Minibinder designs against a Bacteroidota HAD domain protein

A lone tryptophan, set in a helix among loops rich in aspartate and phenylalanine, marked the binding site on this HAD domain-containing protein from Bacteroidota. The starting binder had 78 residues and met the site mainly through the first of two helices. All structures were computed, and each verdict reflected a prediction about the interface, with no affinity measured.

Target sequence: MQKIIFLDFDGVLNSGDNSRALSRLSFDDPAITNTFIAGFEFDERCVRWLTYIINSTGAKIVVSSSWRLNYTLEEMRAIWKHFNLPGELIGYTPFIDNEFAEIFDGAEIKPVERGKEIEMWLNRNKTDKYCIIDDDFDMLPNQIFVQTDPEFGLTYETAKLVVEYLTD

Starting binder: MKEEEFERELNRALSLVLFKARKQSNILRYLLRKALEAENPDEEKIEKILERMKQLGEETIKELMKKKDEVVEKYEAQ

Structure prediction before any mutation:
């Protein structure tokens, strides 16, 4: 029986409640702000709830986070080990781009809905049970989804729901 | 007093701006790498990506300032 968590990072494994934005940002220098944006930040409390989910279910992790775009899976596994994050990373959802050349005519890059990327992974991989963990709204109807509040990320209540979806 | 509540709301508002900016930054970095790895790199495309990355930093600062002002105004009105 293979159980899968589709895992986002920002607003799930880190949180606004634990952010150090006030002490680290430059409101006057975009180069400093861009450097801060590129760094990993994990909230130990959220990580403990992920540990609870993994220990309770034996689920494997497929990364759905935009962070997956810039690291190989092997590099991400090294990051996981460095930060003592739990669980086994077995893959990434695919990235569905929207004809990159046309994106730059607008002010904002609009990625394909995350639920479509997850659906593509599910169509290619036999899965007995799954749960999506994400703070955003861009999942497809009927997908099994636990939405976090990005102020807190994973909490007891959301972790309990994930375990419920992955069991029974 | 509402000082602890103000700090949490400010951190949340700024963090939400940063989480969105991180998604944009990750996509732009990916697009840049793909453009650089192409058999015949398109210099105009690379320059557009780099310019967009500069704009992201500037836009993020503007949005951070706007959210900061909104939270401060809300706190002072209470």
């Amino acid at each position: 029986m293979q159980k899968i968590i589709f895992l986002d990072f920002d607003g799930v494994l880190n949180s606004g409640d634990n952010s150090r934005a006030l002490s680290r940002l430059s409101f006057d220098d975009p180069a400093i702000t861009n450097t801060f944006i590129a760094g990993f930040e994990f909230d130990e409390r959220c990580v403990r709830w992920l540990t609870y989910i993994i220990n309770s279910t034996g689920a494997k992790i497929v990364v759905s986070s935009s962070w997956r775009l810039n690291y190989t899976l092997e590099e991400m596994r090294a990051i996981w080990k460095h930060f003592n994050l739990p669980g086994e990373l077995i893959g990434y959802t695919p990235f569905i781009d929207n004809e990159f050349a046309e994106i730059f005519d607008g002010a904002e890059i609009k990625p394909v809905e995350r639920g479509k990327e997850i659906e593509m992974w599910l169509n290619r991989n036999k899965t007995d049970k799954y749960c999506i963990i994400d703070d955003d709204f861009d999942m497809l109807p009927n997908q099994i989804f636990v939405q976090t509040d990005p102020e807190f990320g994973l909490t007891y209540e959301t972790a309990k729901l994930v375990v419920e979806y992955l069991t029974d | 007093m509402k000082e602890e509540e103000f700090e949490r709301e400010l951190n949340r508002a700024l963090s939400l701006v940063l989480f969105k900016a991180r998604k944009q930054s990750n996509i732009l970095r990916y697009l840049l790498r793909k453009a650089l790895e192409a058999e015949n790199p398109d210099e105009e495309k690379i320059e557009k990506i780099l310019e967009r990355m500069k704009q992201l930093g500037e836009e993020t600062i503007k949005e951070l300032m706007k959210k900061k002002d909104e939270v401060v105004e809300k706190y002072e009105a209470q």

Each design was compared with the reference, the best design up to that point. All mutations were in the binder.

Design 1. Ala21 to Leu and Lys23 to Glu in helix 1 came with Leu64 to Trp in helix 2. Ala21 had no stable contact, Lys23 lay against target Pro111 near the positive Arg114, and Leu64 grazed target Thr33. The set was predicted to be harmless but was not kept. Glu23 formed a salt bridge with target Arg114 yet approached Asp136, perhaps trading one repulsion for another. Leu21 and Trp64 found no lasting partner.

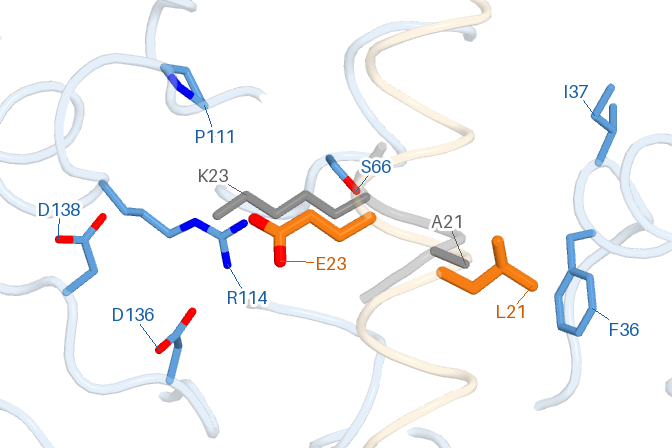
Lys23 to Glu and Ala21 to Leu with target Phe36, Pro111, Arg114 and Asp136; old side chains are gray, new ones orange and target residues blue. Each close-up shows one of several predicted models, with close polar atoms joined by dashes; some don't hold up in repeat predictions, and the text doesn't count them.

Design 2. Met65 to Gln altered a helix 2 residue with no consistent target contact. The result was expected to be a stronger binder and became the reference. Gln65 only brushed target Phe27, while binder Ser25, Met53 and Ile61 gained contacts with target Ile37, Asn34 and Asp28, respectively. The benefit may have been indirect.

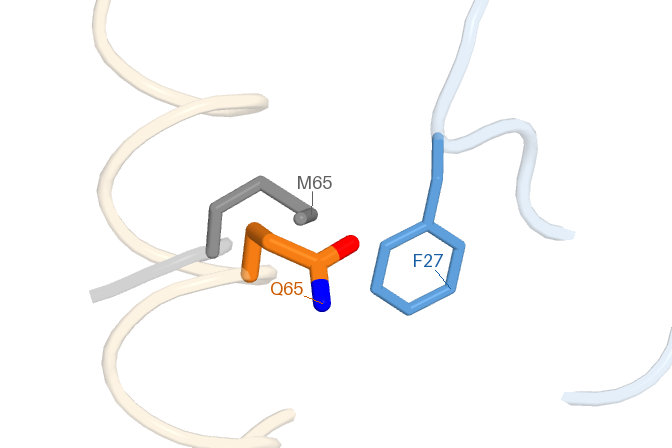
Met65 to Gln beside target Phe27.

Design 3. Leu16 to Met and Leu64 to Arg replaced leucines resting on target Pro150 and on target Leu25 and Phe27, respectively. Together they were predicted to be harmful. Met16 kept the proline contact. Arg64 stayed on target Phe27 and hydrogen-bonded to the Ser23 backbone, but left Leu25, as did binder Leu18. Poorer hydrophobic cover of that loop may have contributed.

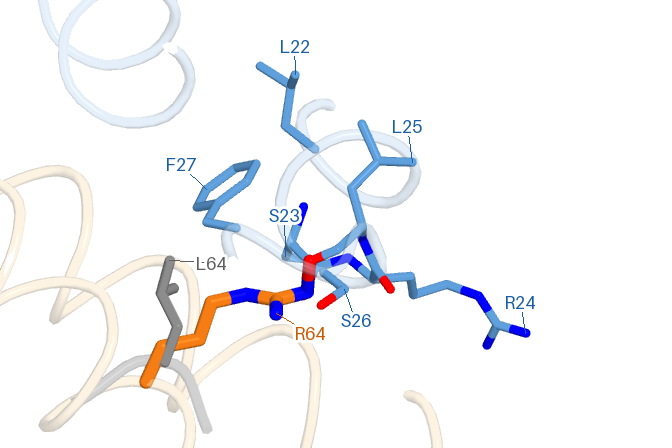
Leu64 to Arg along target Leu22 through Phe27.

Design 4. Asn11 to Gln lengthened a helix 1 side chain lying against target Ser19 and Leu22. A weaker binder was expected. Gln11 kept both partners, so its own contacts did not explain the result. Elsewhere, packing on target Thr33, Phe36 and Ile37 was lost, suggesting a small shift in this complex.

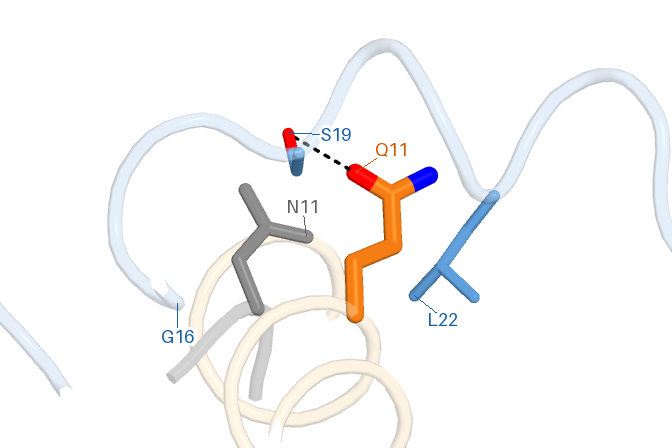
Asn11 to Gln near target Gly16, Ser19 and Leu22.

Design 5. Arg29 to Leu, Tyr30 to Trp and Gln65 to Phe were combined. Arg29 touched target Asn70, and Gln65 skimmed target Phe27. Tyr30 lay on target Leu69, Phe95 and Asp97, its backbone hydrogen-bonded to Asn70. The trio was predicted to be harmful. Leu29 and Trp30 kept their packing partners, but the backbone bond disappeared and Phe65 had no stable contact. The larger ring may have fitted poorly, though its effect was not isolated.

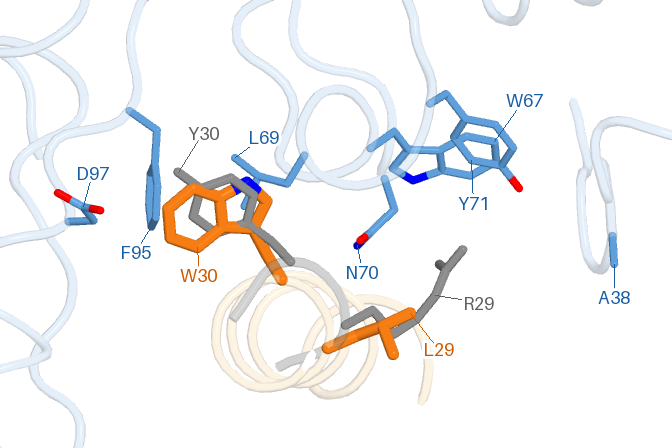
Tyr30 to Trp and Arg29 to Leu with target Leu69, Asn70, Phe95 and Asp97.

Design 6. Arg8 to Lys, Gln24 to Lys and Asn26 to Phe all lay in helix 1. Arg8 and Gln24 lightly touched target Asp17 and Ile109, respectively. Asn26 sat against target Trp67, hydrogen-bonding to Ser66 and, through its backbone, to Asn70. This design was expected to be a much weaker binder. Lys8 remained peripheral and Lys24 packed on target Ile109, while Phe26 lost both hydrogen bonds. A bulky nonpolar ring probably suited this polar spot badly.

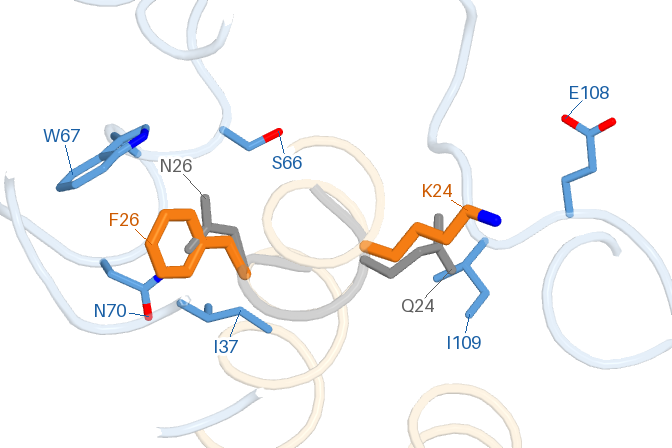
Asn26 to Phe and Gln24 to Lys with target Ser66, Trp67, Asn70 and Ile109.

Design 7. Arg33 to Asn shortened a helix 1 residue hydrogen-bonded to target Asn70 and the Leu69 backbone. Arg52 to Leu changed a helix 2 residue just reaching target Ala107. The pair was predicted to be harmless, and the reference stood. Asn33 lost both bonds, while Leu52 packed on target Ile109. Either the changes offset each other or neither mattered much.

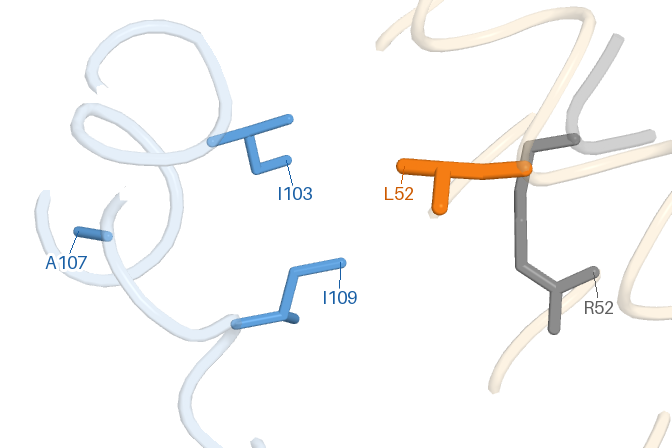
Arg52 to Leu near target Ile103, Ala107 and Ile109.

Design 8. Leu31 to Tyr enlarged a helix 1 residue resting on target Phe100. Predicted binding was about the same, and the reference stayed. Tyr31 lay against target Phe95, Asp97 and Ile103, hydrogen-bonding to Asp97 and the Asn98 backbone. Tyrosine matched this mixed polar and nonpolar surface, but leaving Phe100 may have cancelled the gain.

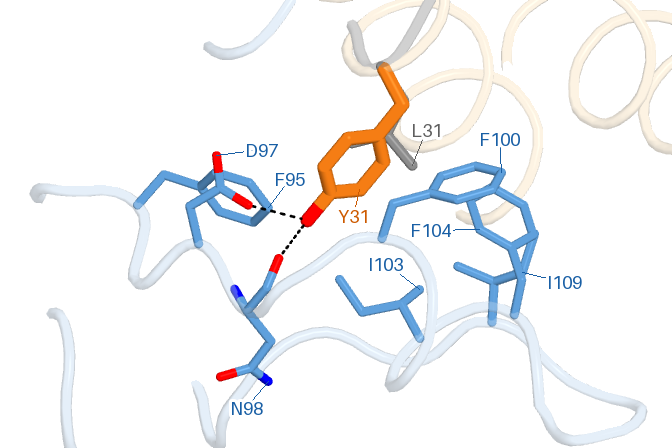
Leu31 to Tyr among target Phe95, Asp97, Asn98, Phe100 and Ile103.

Design 9. Leu31 to Tyr, again at the contact with target Phe100, was paired with Leu50 to Lys, at a helix 2 position with no stable target contact. The combination was predicted to be helpful, and both mutations entered the reference. Tyr31 packed as before and kept its bond to target Asn98. Since it had been neutral alone, the gain pointed to Lys50 or the pairing. Lys50 found no lasting partner, so its contacts offered no explanation.

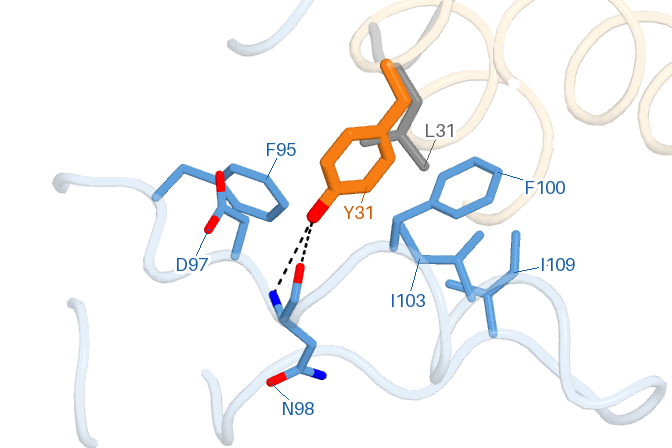
Leu31 to Tyr with target Phe95, Asp97, Asn98 and Ile103.

Design 10. Leu14 to Ala, Phe19 to Leu and Leu64 to Arg were tried together. Leu14 touched target Leu22; Phe19 covered target Asp10, Gly11 and Asn14 through Gly16; and Leu64 met target Leu25 and Phe27. The mutations were predicted to be harmless and were not adopted. Ala14 lost contact, and Leu19 retained only target Asp10 and Ser15. Arg64 hydrogen-bonded to the backbone of target Leu22 and Leu25, possibly compensating.

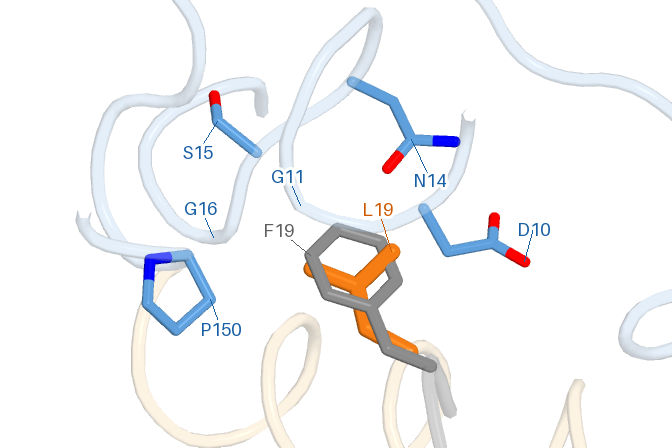
Phe19 to Leu over target Asp10, Gly11, Asn14, Ser15 and Gly16.

Design 11. Ile61 to Pro changed a helix 2 residue touching target Phe27, Pro30 and Thr33. Neither a stronger nor a weaker binder was expected, so the reference remained. Pro61 kept the latter two contacts. Proline usually strains a helix, and its tolerance suggested that the modelled interface depended little on this stretch.

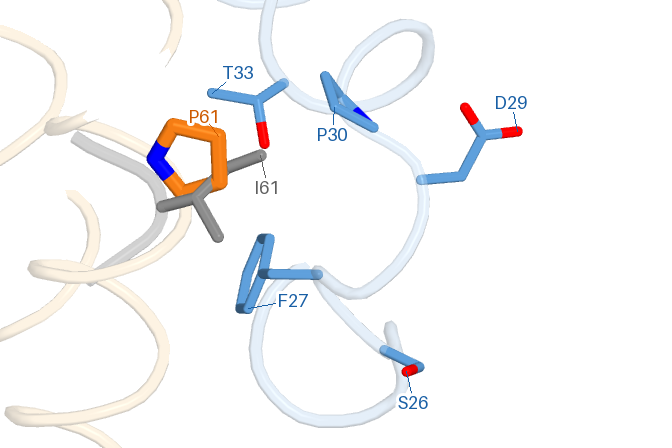
Ile61 to Pro beside target Phe27, Pro30 and Thr33.

Design 12. Glu7 to Arg reversed a charge early in helix 1, where the glutamate had just reached target Leu22. It was predicted to be harmless and was left out. Arg7 held no stable contact, so the position probably lay too far out for its charge to matter.

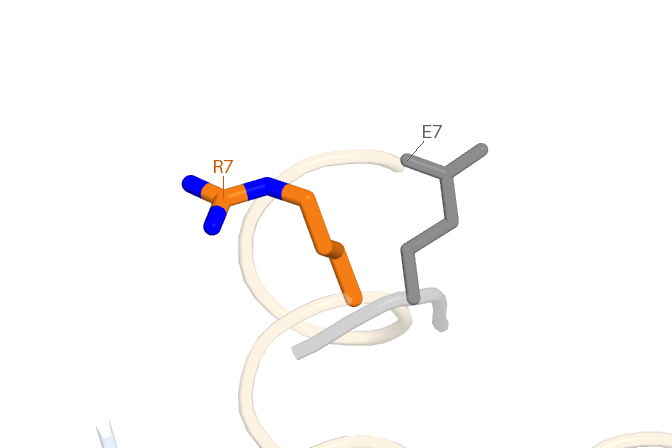
Glu7 to Arg, with no target residue close enough to be drawn.

Design 13. Leu18 to Phe changed a helix 1 residue lying on target Phe36 and Ile37. Asn26 to Thr changed the partner of target Ser66, Trp67 and Asn70. The outcome was an expected weaker binder. Phe18 exchanged its partners for target Leu22. Thr26 kept the backbone bond to target Asn70 but lost the Ser66 bond and Trp67 contact, probably for lack of reach. Either mutation could have been responsible.

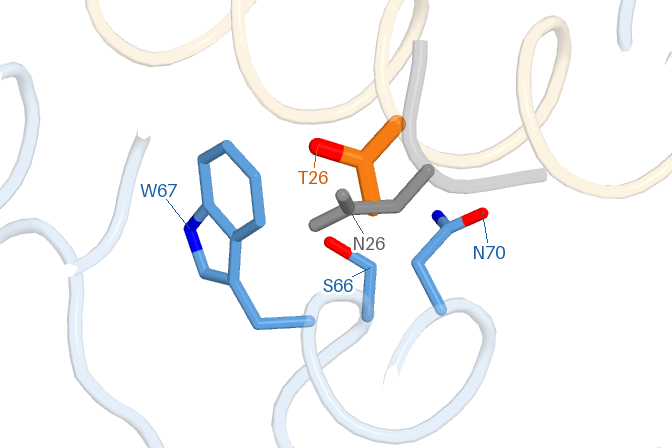
Asn26 to Thr with target Ser66, Trp67 and Asn70.

Design 14. Ile49 to Val and Arg52 to Glu altered helix 2, where both residues touched target Phe104 and Ile49 also met Phe100. The prediction showed no real change, leaving the reference in place. Val49 kept only target Phe104, and Glu52 lost contact. Binder Tyr31 picked up target Phe100, perhaps making up the difference.

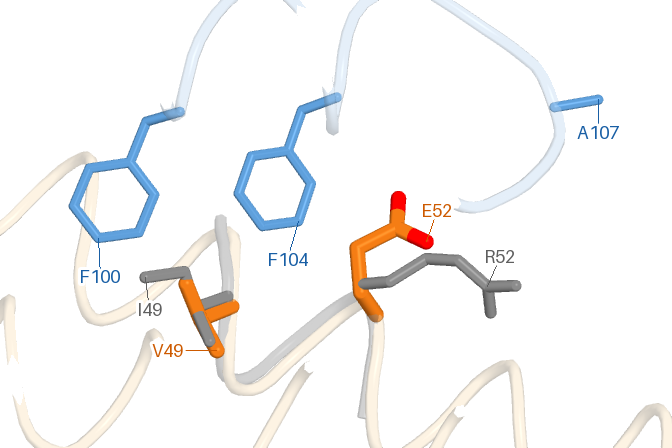
Ile49 to Val and Arg52 to Glu near target Phe100, Phe104 and Ala107.

Design 15. Arg8 to His, at a glancing contact with target Asp17, accompanied Asn26 to Arg, at the contact with target Ser66, Trp67 and Asn70. The pair was predicted to be very harmful. His8 hydrogen-bonded to target Asp17. Arg26 lost the Ser66 bond and formed a salt bridge with target Asp10, while binder Arg22 lost its own bridge there. As with phenylalanine, a large residue at position 26 was the likely problem.

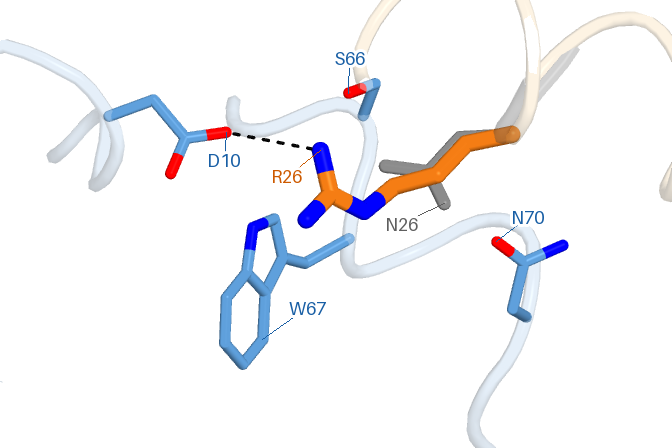
Asn26 to Arg with target Asp10, Ser66, Trp67 and Asn70.

Design 16. Asn11 to Val, Asn26 to Ser and Tyr30 to Leu were combined. Asn11 now hydrogen-bonded to the backbone of target Gly16, Ala21 and Leu22. Asn26 met target Ser66, Trp67 and Asn70, and Tyr30 met target Leu69, Asn70 and Phe95. The design was expected to be a weaker binder. Nonpolar Val11 lost its hydrogen bonds. Ser26 gained one to target Asn70 but lost the Ser66 bond and Trp67 contact, and Leu30 kept its packing without the backbone bond. Any of these losses could have contributed.

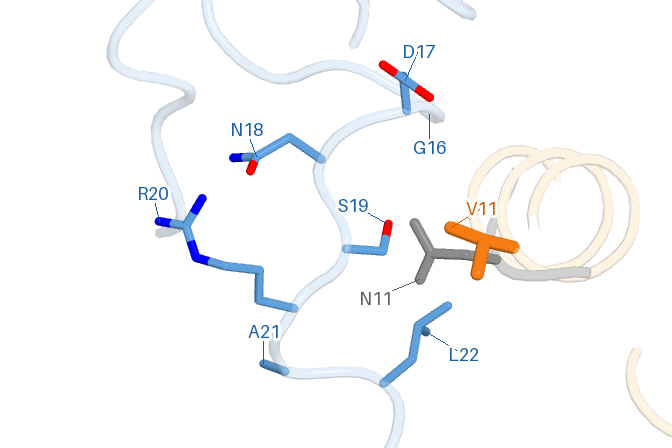
Asn11 to Val along target Gly16 through Leu22.

Design 17. Tyr30 to Ile replaced the ring on target Leu69 and Phe95, and Lys45 to Glu reversed a helix 2 charge beside target Phe100. A much weaker binder was expected. The binder could not be placed reliably, leaving no contacts to interpret. Loss of the ring and repulsion from the acidic loop around target Phe100 were both possible causes.

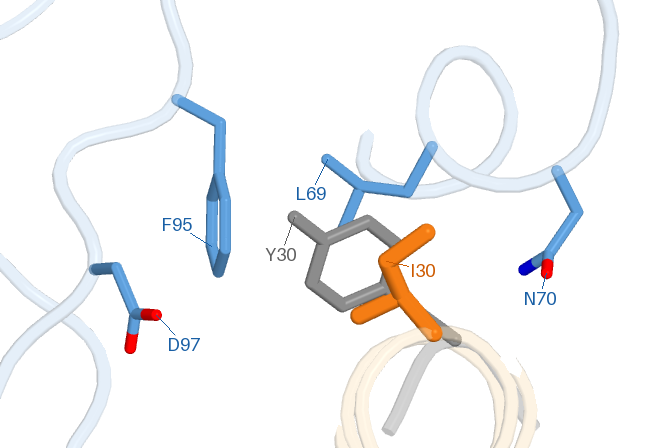
Tyr30 to Ile with target Leu69, Asn70, Phe95 and Asp97.

Design 18. Asn11 to Gln, Leu16 to Val and Arg29 to Met changed helix 1 contacts with the target's Gly16 to Leu22 stretch, Pro150 and Asn70, respectively. The set was predicted to be helpful and became the reference. Gln11 hydrogen-bonded to the backbone of target Asp17 and Ser19, Val16 added target Glu151 to its proline contact, and Met29 only grazed target Asn70. Gln11 alone had been unfavorable on an earlier reference, so context probably mattered, and no single mutation could be credited.

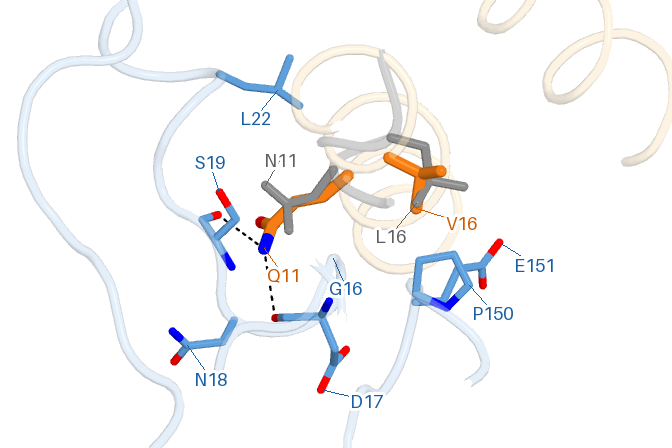
Asn11 to Gln and Leu16 to Val with target Asp17, Ser19, Pro150 and Glu151.

Design 18 was the best overall. It carried Gln11, Val16, Met29, Tyr31, Lys50 and Gln65, had a confidently modelled interface, and was expected to be a much stronger binder than the start.

Final binder: MKEEEFERELQRALSVVLFKARKQSNILMYYLRKALEAENPDEEKIEKIKERMKQLGEETIKELQKKKDEVVEKYEAQ

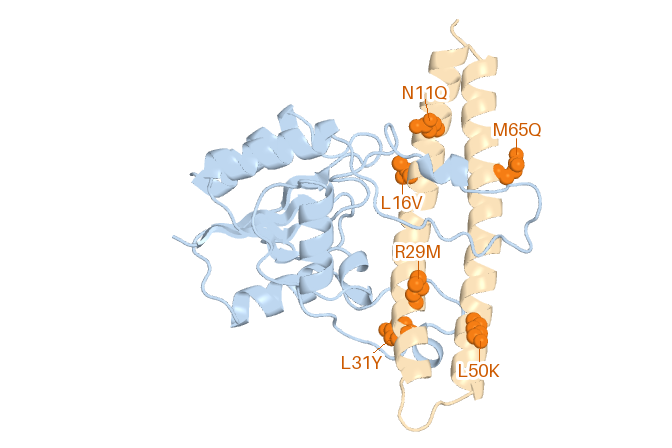
The final complex, with the target pale blue, the binder pale orange and side chains that differ from the start as orange spheres.

The predictions favored an interface carried by helix 1, most consistently with Asn26 against target Ser66, Trp67 and Asn70. Every replacement lost the Ser66 hydrogen bond and appeared in a poorer design, the bulky ones worst, although none was tested alone. With the same caveat, they favored Tyr30 on target Leu69 and Phe95 over Trp, Leu or Ile.

Around that center, the favored design placed a polar amide at binder position 11 against the target backbone, and Arg12 between target Asp17 and Glu151. Hydrophobic residues at binder positions 16, 18 and 19 covered target Pro150, Leu22 and the Asp10 to Gly16 loop, respectively. Binder Tyr31, Lys34 and Lys45 met the acidic, aromatic loop from target Phe95 to Phe100, where added negative charge looked risky. Binder positions 7, 49, 52 and 61 tolerated change, and polar residues were favored at 50 and 65. Above all, the predictions argued against bulk at position 26, even when it brought a new salt bridge.